# Mutations in a minibinder against a bacterial protein tyrosine phosphatase

The target is a bacterial protein tyrosine phosphatase.

Target sequence: MDANRRSSSRTSVLFVCLGNICRSPLAEGVFRHLVEQEGLADRFEIDSAGTGAWHVGDTPDARSSLVAEQHGIELESHARQVESEDFERFDYIIAMDHDNLRSLQRMSDANGSGARVELLRMYEEERDGDEVPDPYYGGSSGFEKVFKMVKRSCKGLLNQLQAA

Starting binder sequence: NLSAEEEEELRYRLVQEYARVVKEKGLVEEFRALGKENRKLWAAGKFDEANAIENKMKEIAQKAAGIPLDSKVAEAALEKFVLSFNV

Folding the sequences together gives this model.
Amino acid sequence: MDANRRSSSRTSVLFVCLGNICRSPLAEGVFRHLVEQEGLADRFEIDSAGTGAWHVGDTPDARSSLVAEQHGIELESHARQVESEDFERFDYIIAMDHDNLRSLQRMSDANGSGARVELLRMYEEERDGDEVPDPYYGGSSGFEKVFKMVKRSCKGLLNQLQAA
Amino acid sequence: NLSAEEEEELRYRLVQEYARVVKEKGLVEEFRALGKENRKLWAAGKFDEANAIENKMKEIAQKAAGIPLDSKVAEAALEKFVLSFNV
């Protein structure tokens, strides 16, 4: 079967944090980069959003853009807020932390939605925690730590989605 | 004696109340501007100036909402609300 000729063969992934300027744009950029490196861009629809509204329209935080650029990744997102339609459009809605997860659960229409709402670090093998912390207080080293967590987790996510 | 889940729900509700009041009193654009300046100061390593901006935002939010800072949950809610403009 030629999955590339059917819309239902694409897997859709939405990365979500609070503001959609620090963590989720980074996760989106990293995951997109990984799927492109594997020649899989046609297999995935990838986006990011925030649970809050304060940053709608903003580009990513300069520190997230810088750490991504240092690893060869350009962040091109504009912040948007999660909408109820996202729970129907996306197969996977991936939260950075438990606050994000709880907010997403409150936004969900019903138990009957098709989207899987999960924490990103559930996909990291040998993880030492289950959250991607807000890097705001950690300076440049905090953003590098977040980048590495995100990359490990996105690689695990891609591996699982290929095996499905 | 609130459980961890009850404390988290209370913190969430308090953050939403700060958000509601800040919107109602027309303060959102001021908070957005302060948050943008705060992020620039943090990126430049000007931590004392960044902390002063955060304290100003806390003072404005607290005055606007009138929520007593009489518990760790109440303090965490104010901190989380202000942080939401910086992250």

All structures and binding effects described here are predicted by computation, and none has been measured in a laboratory.

1. What does N86L do to the starting design? N86, in the binder's fourth helix, rests against target Y136. Predicted binding is greatly improved, and this mutant becomes the baseline. L86 lies against the same tyrosine, and neighboring binder V87 gains contact with target C22. A nonpolar leucine probably suits the aromatic ring better than a polar amide, which is costly to remove from water.

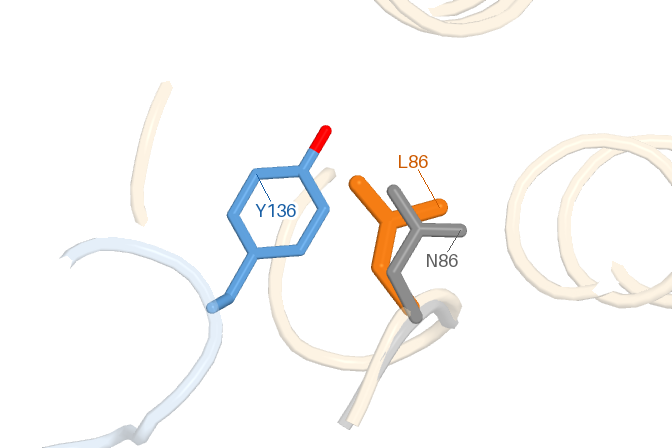
N86L beside target Y136, with the old side chain in gray, the new one in orange and the target in blue. Dashes in these pictures mark polar contacts in a single prediction; some don't hold up in repeat predictions, and the text doesn't count them.

2. Does F47E matter? F47, in the binder's third helix, has no lasting contact with the target. The mutation is computed to be favorable and joins N86L in the baseline. E47 makes no stable contact either, so the interface does not explain the gain.

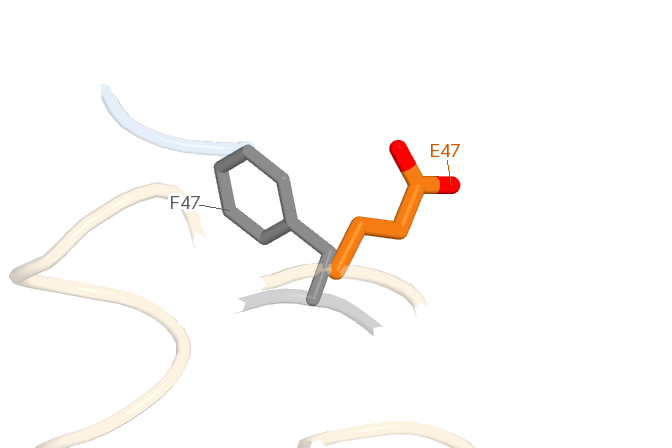
F47E, with no target residue near enough to show.

3. How does L83E fare? L83, in the binder's fourth helix, leans on target Y136. Predicted binding is reduced, so leucine stays. E83 forms a hydrogen bond to target Y137 but gives up the contact with Y136, while target L18 now meets binder V87 instead of S84. The new bond probably does not repay the cost of replacing nonpolar packing with a charge.

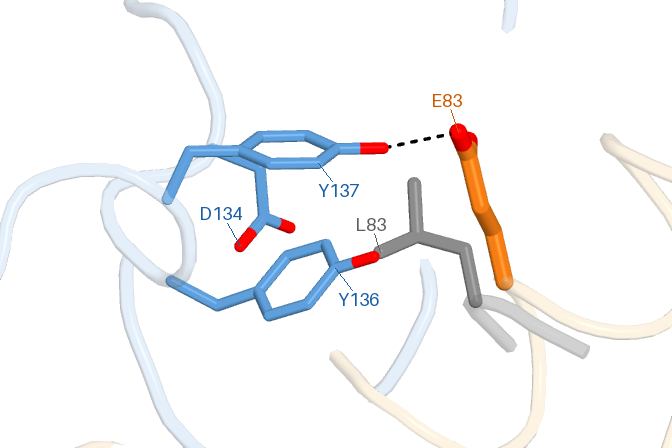
L83E with target D134, Y136 and Y137.

4. What happens with L86G? The baseline's L86 sits against target Y136. This mutant is a much poorer predicted binder and is set aside. G86 only grazes target H55 and Y136, although binder W42 gains contact with target Y137. Glycine has no side chain to cover the ring, and its flexibility may also loosen the end of the helix.

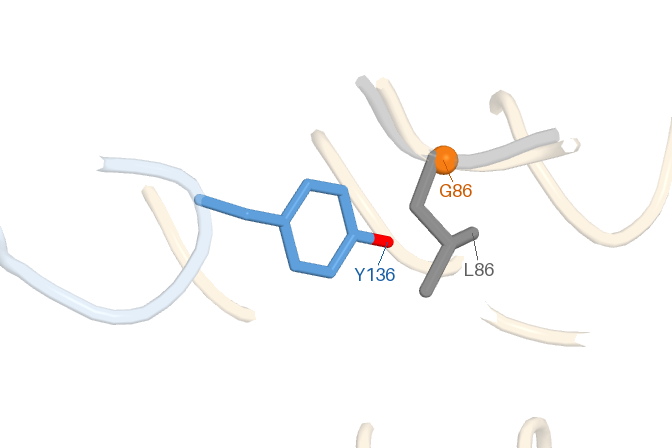
L86G beside target Y136.

5. What is the joint effect of E54R, S84Q and F85Y? Binder E54, in the third helix, touches and hydrogen-bonds to target Y136. In the fourth helix, S84 contacts target L18 and hydrogen-bonds to target W54 and, through the backbone, H55, while F85 rests on target W54. The predicted effect is strongly negative, and the baseline stands. R54 and Q84 still touch Y136 and W54, respectively, but no longer hydrogen-bond to them. Q84 also loses L18, whereas Y85 stays on W54. The lost bonds may matter, but no single mutation can be blamed.

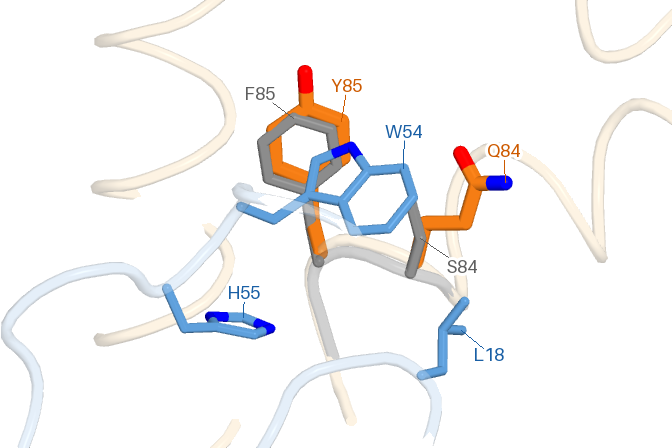
S84Q and F85Y with target L18, W54 and H55.

6. What follows from K80N? K80, in the binder's fourth helix, lies against target D99 and forms a salt bridge with it. Predicted binding is sharply reduced, and lysine is retained. N80 has no consistent partner on the target. Asparagine is probably too short to span the gap, so it gives up the packing along with the charge pairing.

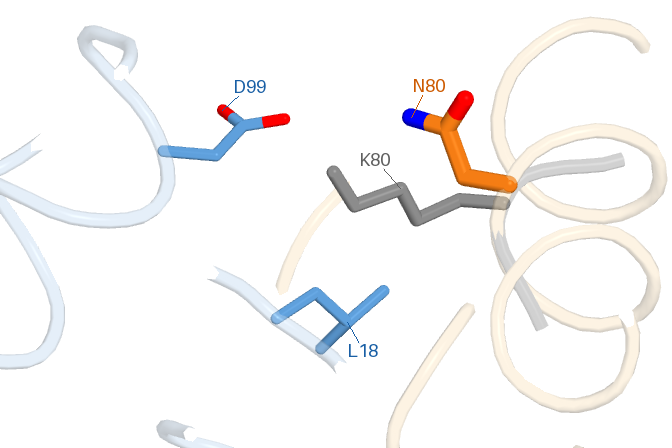
K80N with target L18 and D99.

7. How does the design respond to V87W? V87, the binder's last residue, sits in a loop touching target C22, D134 and Y136, with a backbone hydrogen bond to H55. The mutation is computed to be highly unfavorable and is dropped. W87 keeps C22 and Y136 but loses D134 and the bond to H55. Its large, rigid ring system may fit poorly among these target loops.

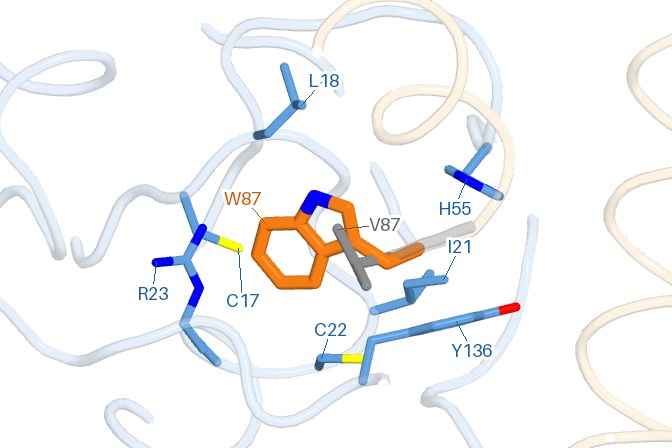
V87W among target residues including L18, C22, H55 and Y136.

8. Does K25N make a difference? K25, in the binder's first helix, makes no persistent contact with the target. Predicted binding is essentially unchanged, and the baseline keeps lysine. N25 also stays out of contact, which probably explains why losing the charge has so little effect.

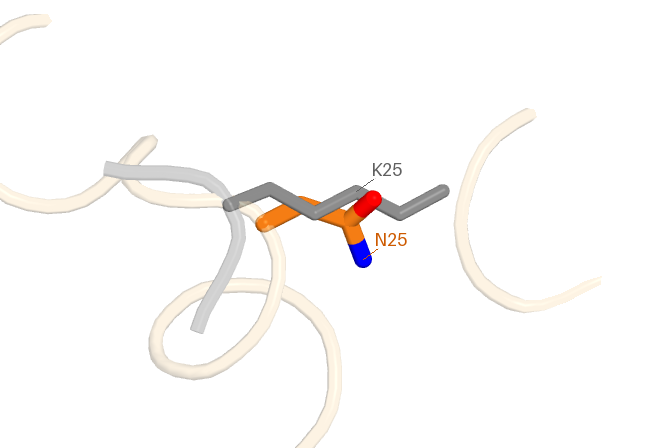
K25N, with no target residue within drawing range.

9. And what about A33K? A33, in the binder's second helix, has no regular partner on the target. The predicted effect is about neutral, and the mutation is not carried forward. K33 finds no partner either, suggesting that the longer, charged side chain is accommodated outside the interface.

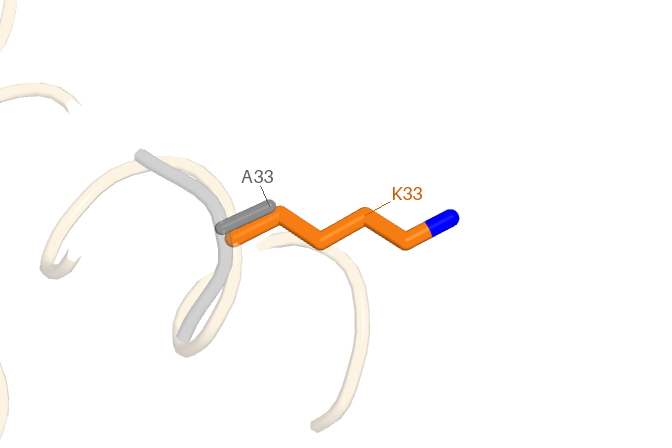
A33K, with no target residue close enough to appear.

10. What do A19T, R32A and N38E do together? Binder A19, in the first helix, touches target W54. In the second helix, R32 hydrogen-bonds to the backbone of target W54 and forms a salt bridge with D58, while N38 touches and hydrogen-bonds to target Y136. The mutant is a far poorer predicted binder, so none of the three is kept. T19 and E38 preserve the old contacts, but A32 loses its hold on the target, and binder E54 loses its hydrogen bond to target Y136. Removing the arginine is a plausible cause, though it is not tested alone.

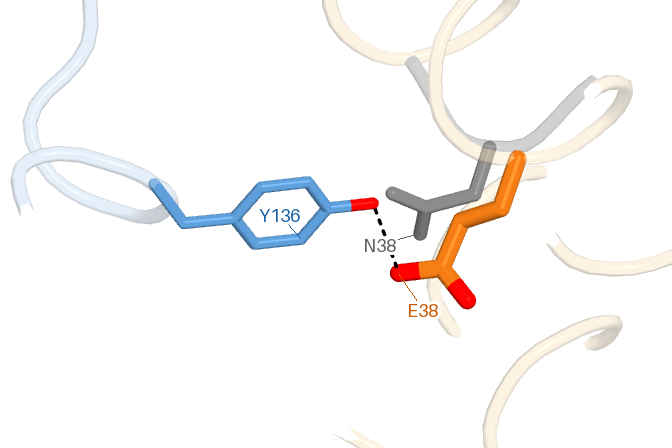
N38E beside target Y136.

11. What comes of combining A19R, F81I and L86A? Binder A19 rests against target W54, which F81 in the fourth helix only brushes, and binder L86 covers target Y136. Predicted binding is greatly reduced, leaving the baseline as it is. The mutant cannot be placed reliably on the target, so its contacts are unknown. Crowding by arginine or poorer coverage of Y136 by alanine could contribute, but both are conjecture.

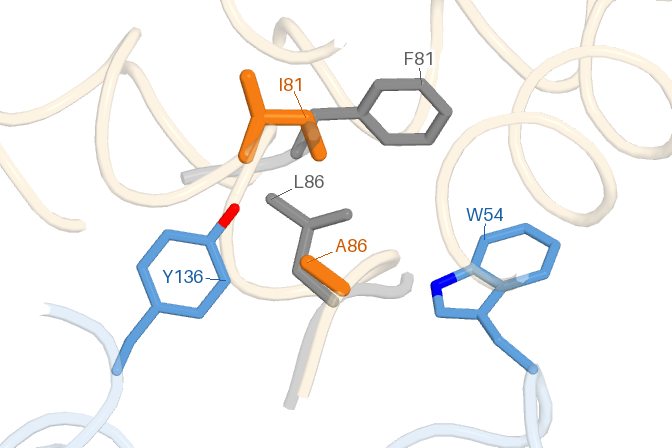
L86A and F81I with target W54 and Y136.

12. How does V87Y compare with the baseline? Binder V87 contacts target C22, D134 and Y136 and makes a backbone hydrogen bond to H55. The predicted effect is strongly negative, so valine is kept. Y87 adds target R63, P135 and F143, including a hydrogen bond to R63, but loses D134 and H55. Binder N38 also loses its hydrogen bond to target Y136. As with tryptophan, a stiff aromatic side chain may force its surroundings to shift, outweighing the added contacts.

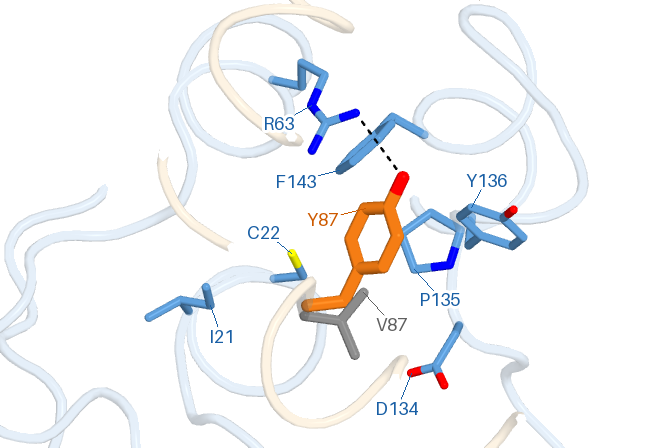
V87Y among target residues including C22, R63, P135, Y136 and F143.

13. Where do A50W, E54F and F85V lead? In the binder's third helix, A50 has no sustained target contact, while E54 touches and hydrogen-bonds to target Y136. Binder F85 lies against target W54. The combination is computed to be very unfavorable and is discarded. No dependable model of the complex emerges, so contacts cannot explain the result. Phenylalanine cannot reproduce glutamate's hydrogen bond, and valine offers less surface than an aromatic ring, but any of the three mutations could be responsible.

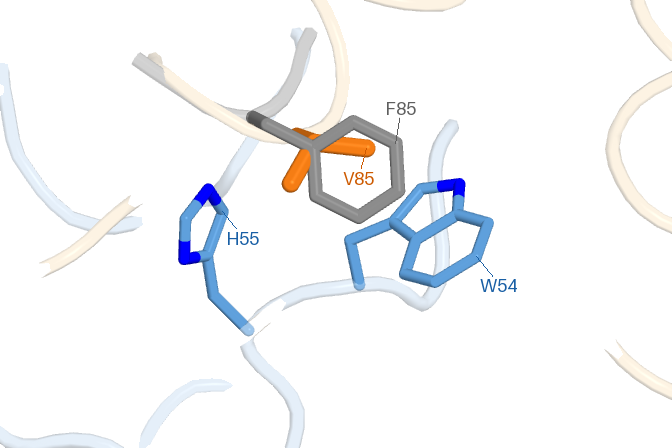
F85V with target W54 and H55.

14. What is the result of W42M, A43T and V87M? In the binder's second helix, W42 touches and hydrogen-bonds to target Y136, and A43 rests on target R63. Binder V87 meets target C22, H55, D134 and Y136. Predicted binding is improved, and all three mutations enter the baseline. M42 stays on Y136 without a hydrogen bond, and T43 only skims target A62 and R63. M87 gives up the bond to H55 but keeps valine's other partners and adds target P135 and F143. Flexible methionine may fill this pocket more comfortably than the aromatic rings do, although its contribution is not isolated.

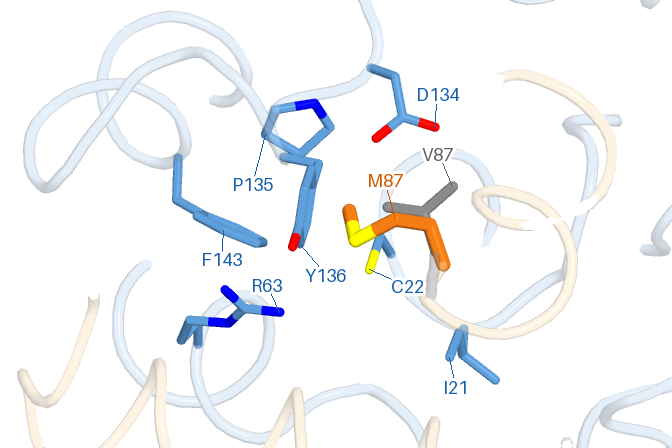
V87M among target residues including C22, D134, P135, Y136 and F143.

15. What if E7L is combined with the reversions L86N and M87V? Binder E7, in the first helix, has no stable target contact. L86 lies on target Y136, and M87 reaches target C22, D134, P135, Y136 and F143. This is a poorer predicted binder, and the baseline holds. L7 remains out of contact, and N86 still meets Y136. V87 regains the backbone bond to target H55 but loses P135 and F143. Reduced nonpolar packing at the binder's tail is a likely cause, though the mutations' shares cannot be separated.

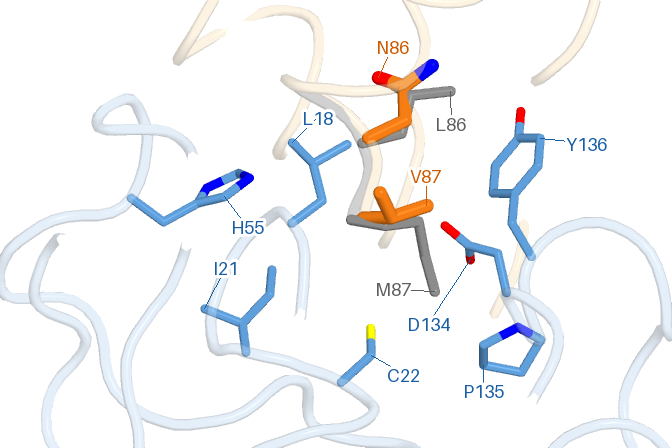
M87V and L86N among target residues including C22, H55, D134, P135 and Y136.

16. What does R39H change? R39, in the binder's second helix, lies against target I21. Predicted binding is much reduced, so arginine stays. H39 leaves I21 and instead touches and hydrogen-bonds to target D61. Arginine's long hydrocarbon stem probably suits the nonpolar isoleucine, and its charge may complement nearby D61 better than a shorter, mostly neutral histidine does.

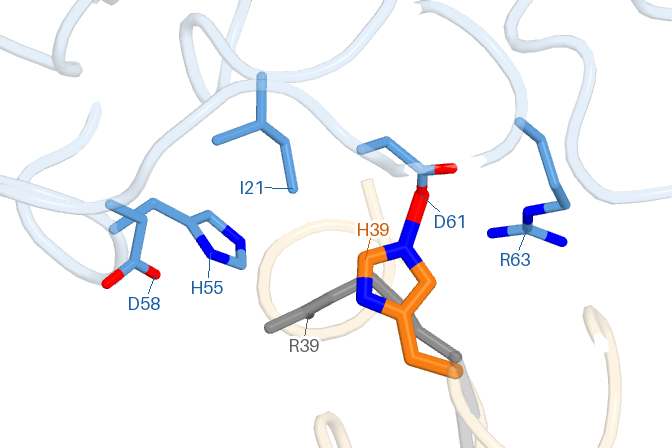
R39H with target I21, H55, D58, D61 and R63.

17. How does K80F turn out? Binder K80 touches target D99 and forms a salt bridge with it. Predicted binding is about unchanged, and the baseline retains lysine. F80 loses the salt bridge but still touches D99 and also reaches target L18. Nonpolar contact may offset the lost charge pairing. Taken with K80N, this suggests that reaching the target matters more here than carrying a positive charge.

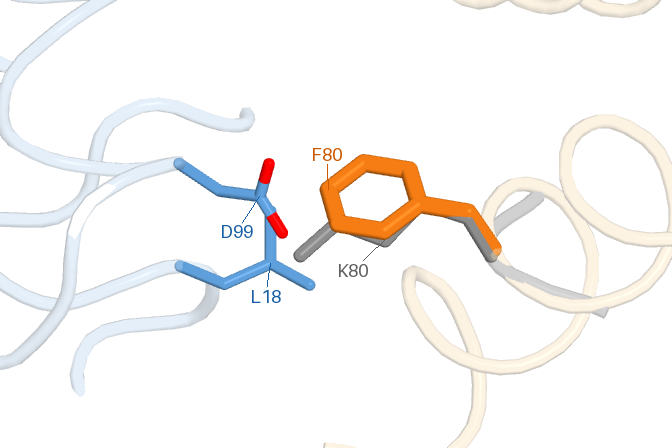
K80F with target L18 and D99.

The best design overall is mutant 14, which carries W42M, A43T, F47E, N86L and V87M. It is a far better predicted binder than the starting design, and its interface is modelled with confidence.

Final binder sequence: NLSAEEEEELRYRLVQEYARVVKEKGLVEEFRALGKENRKLMTAGKEDEANAIENKMKEIAQKAAGIPLDSKVAEAALEKFVLSFLM

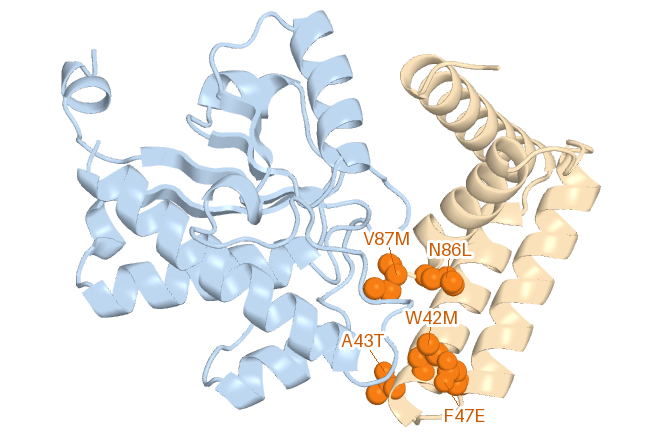
The final complex, with the target in pale blue, the binder in pale orange and the side chains that differ from the start as orange spheres.

What does this target want from a binder? The predictions favor nonpolar side chains around target Y136, most clearly leucine at binder positions 83 and 86. At position 87 they appear to favor a flexible methionine reaching target C22, P135 and F143, although that evidence comes from combined mutations. They also favor arginine at 39, against target I21, and a side chain at 80 long enough to reach target D99, with lysine and phenylalanine about equal.

The best model also keeps hydrogen bonds from binder N38 and E54 to target Y136, and surrounds target W54 with binder R32, S84 and F85. These positions change only in groups, so their individual importance is uncertain. The predictions argue against glycine or asparagine at 86, glutamate at 83, asparagine at 80, histidine at 39 and bulky aromatic rings at 87, even where the replacement brings a new hydrogen bond.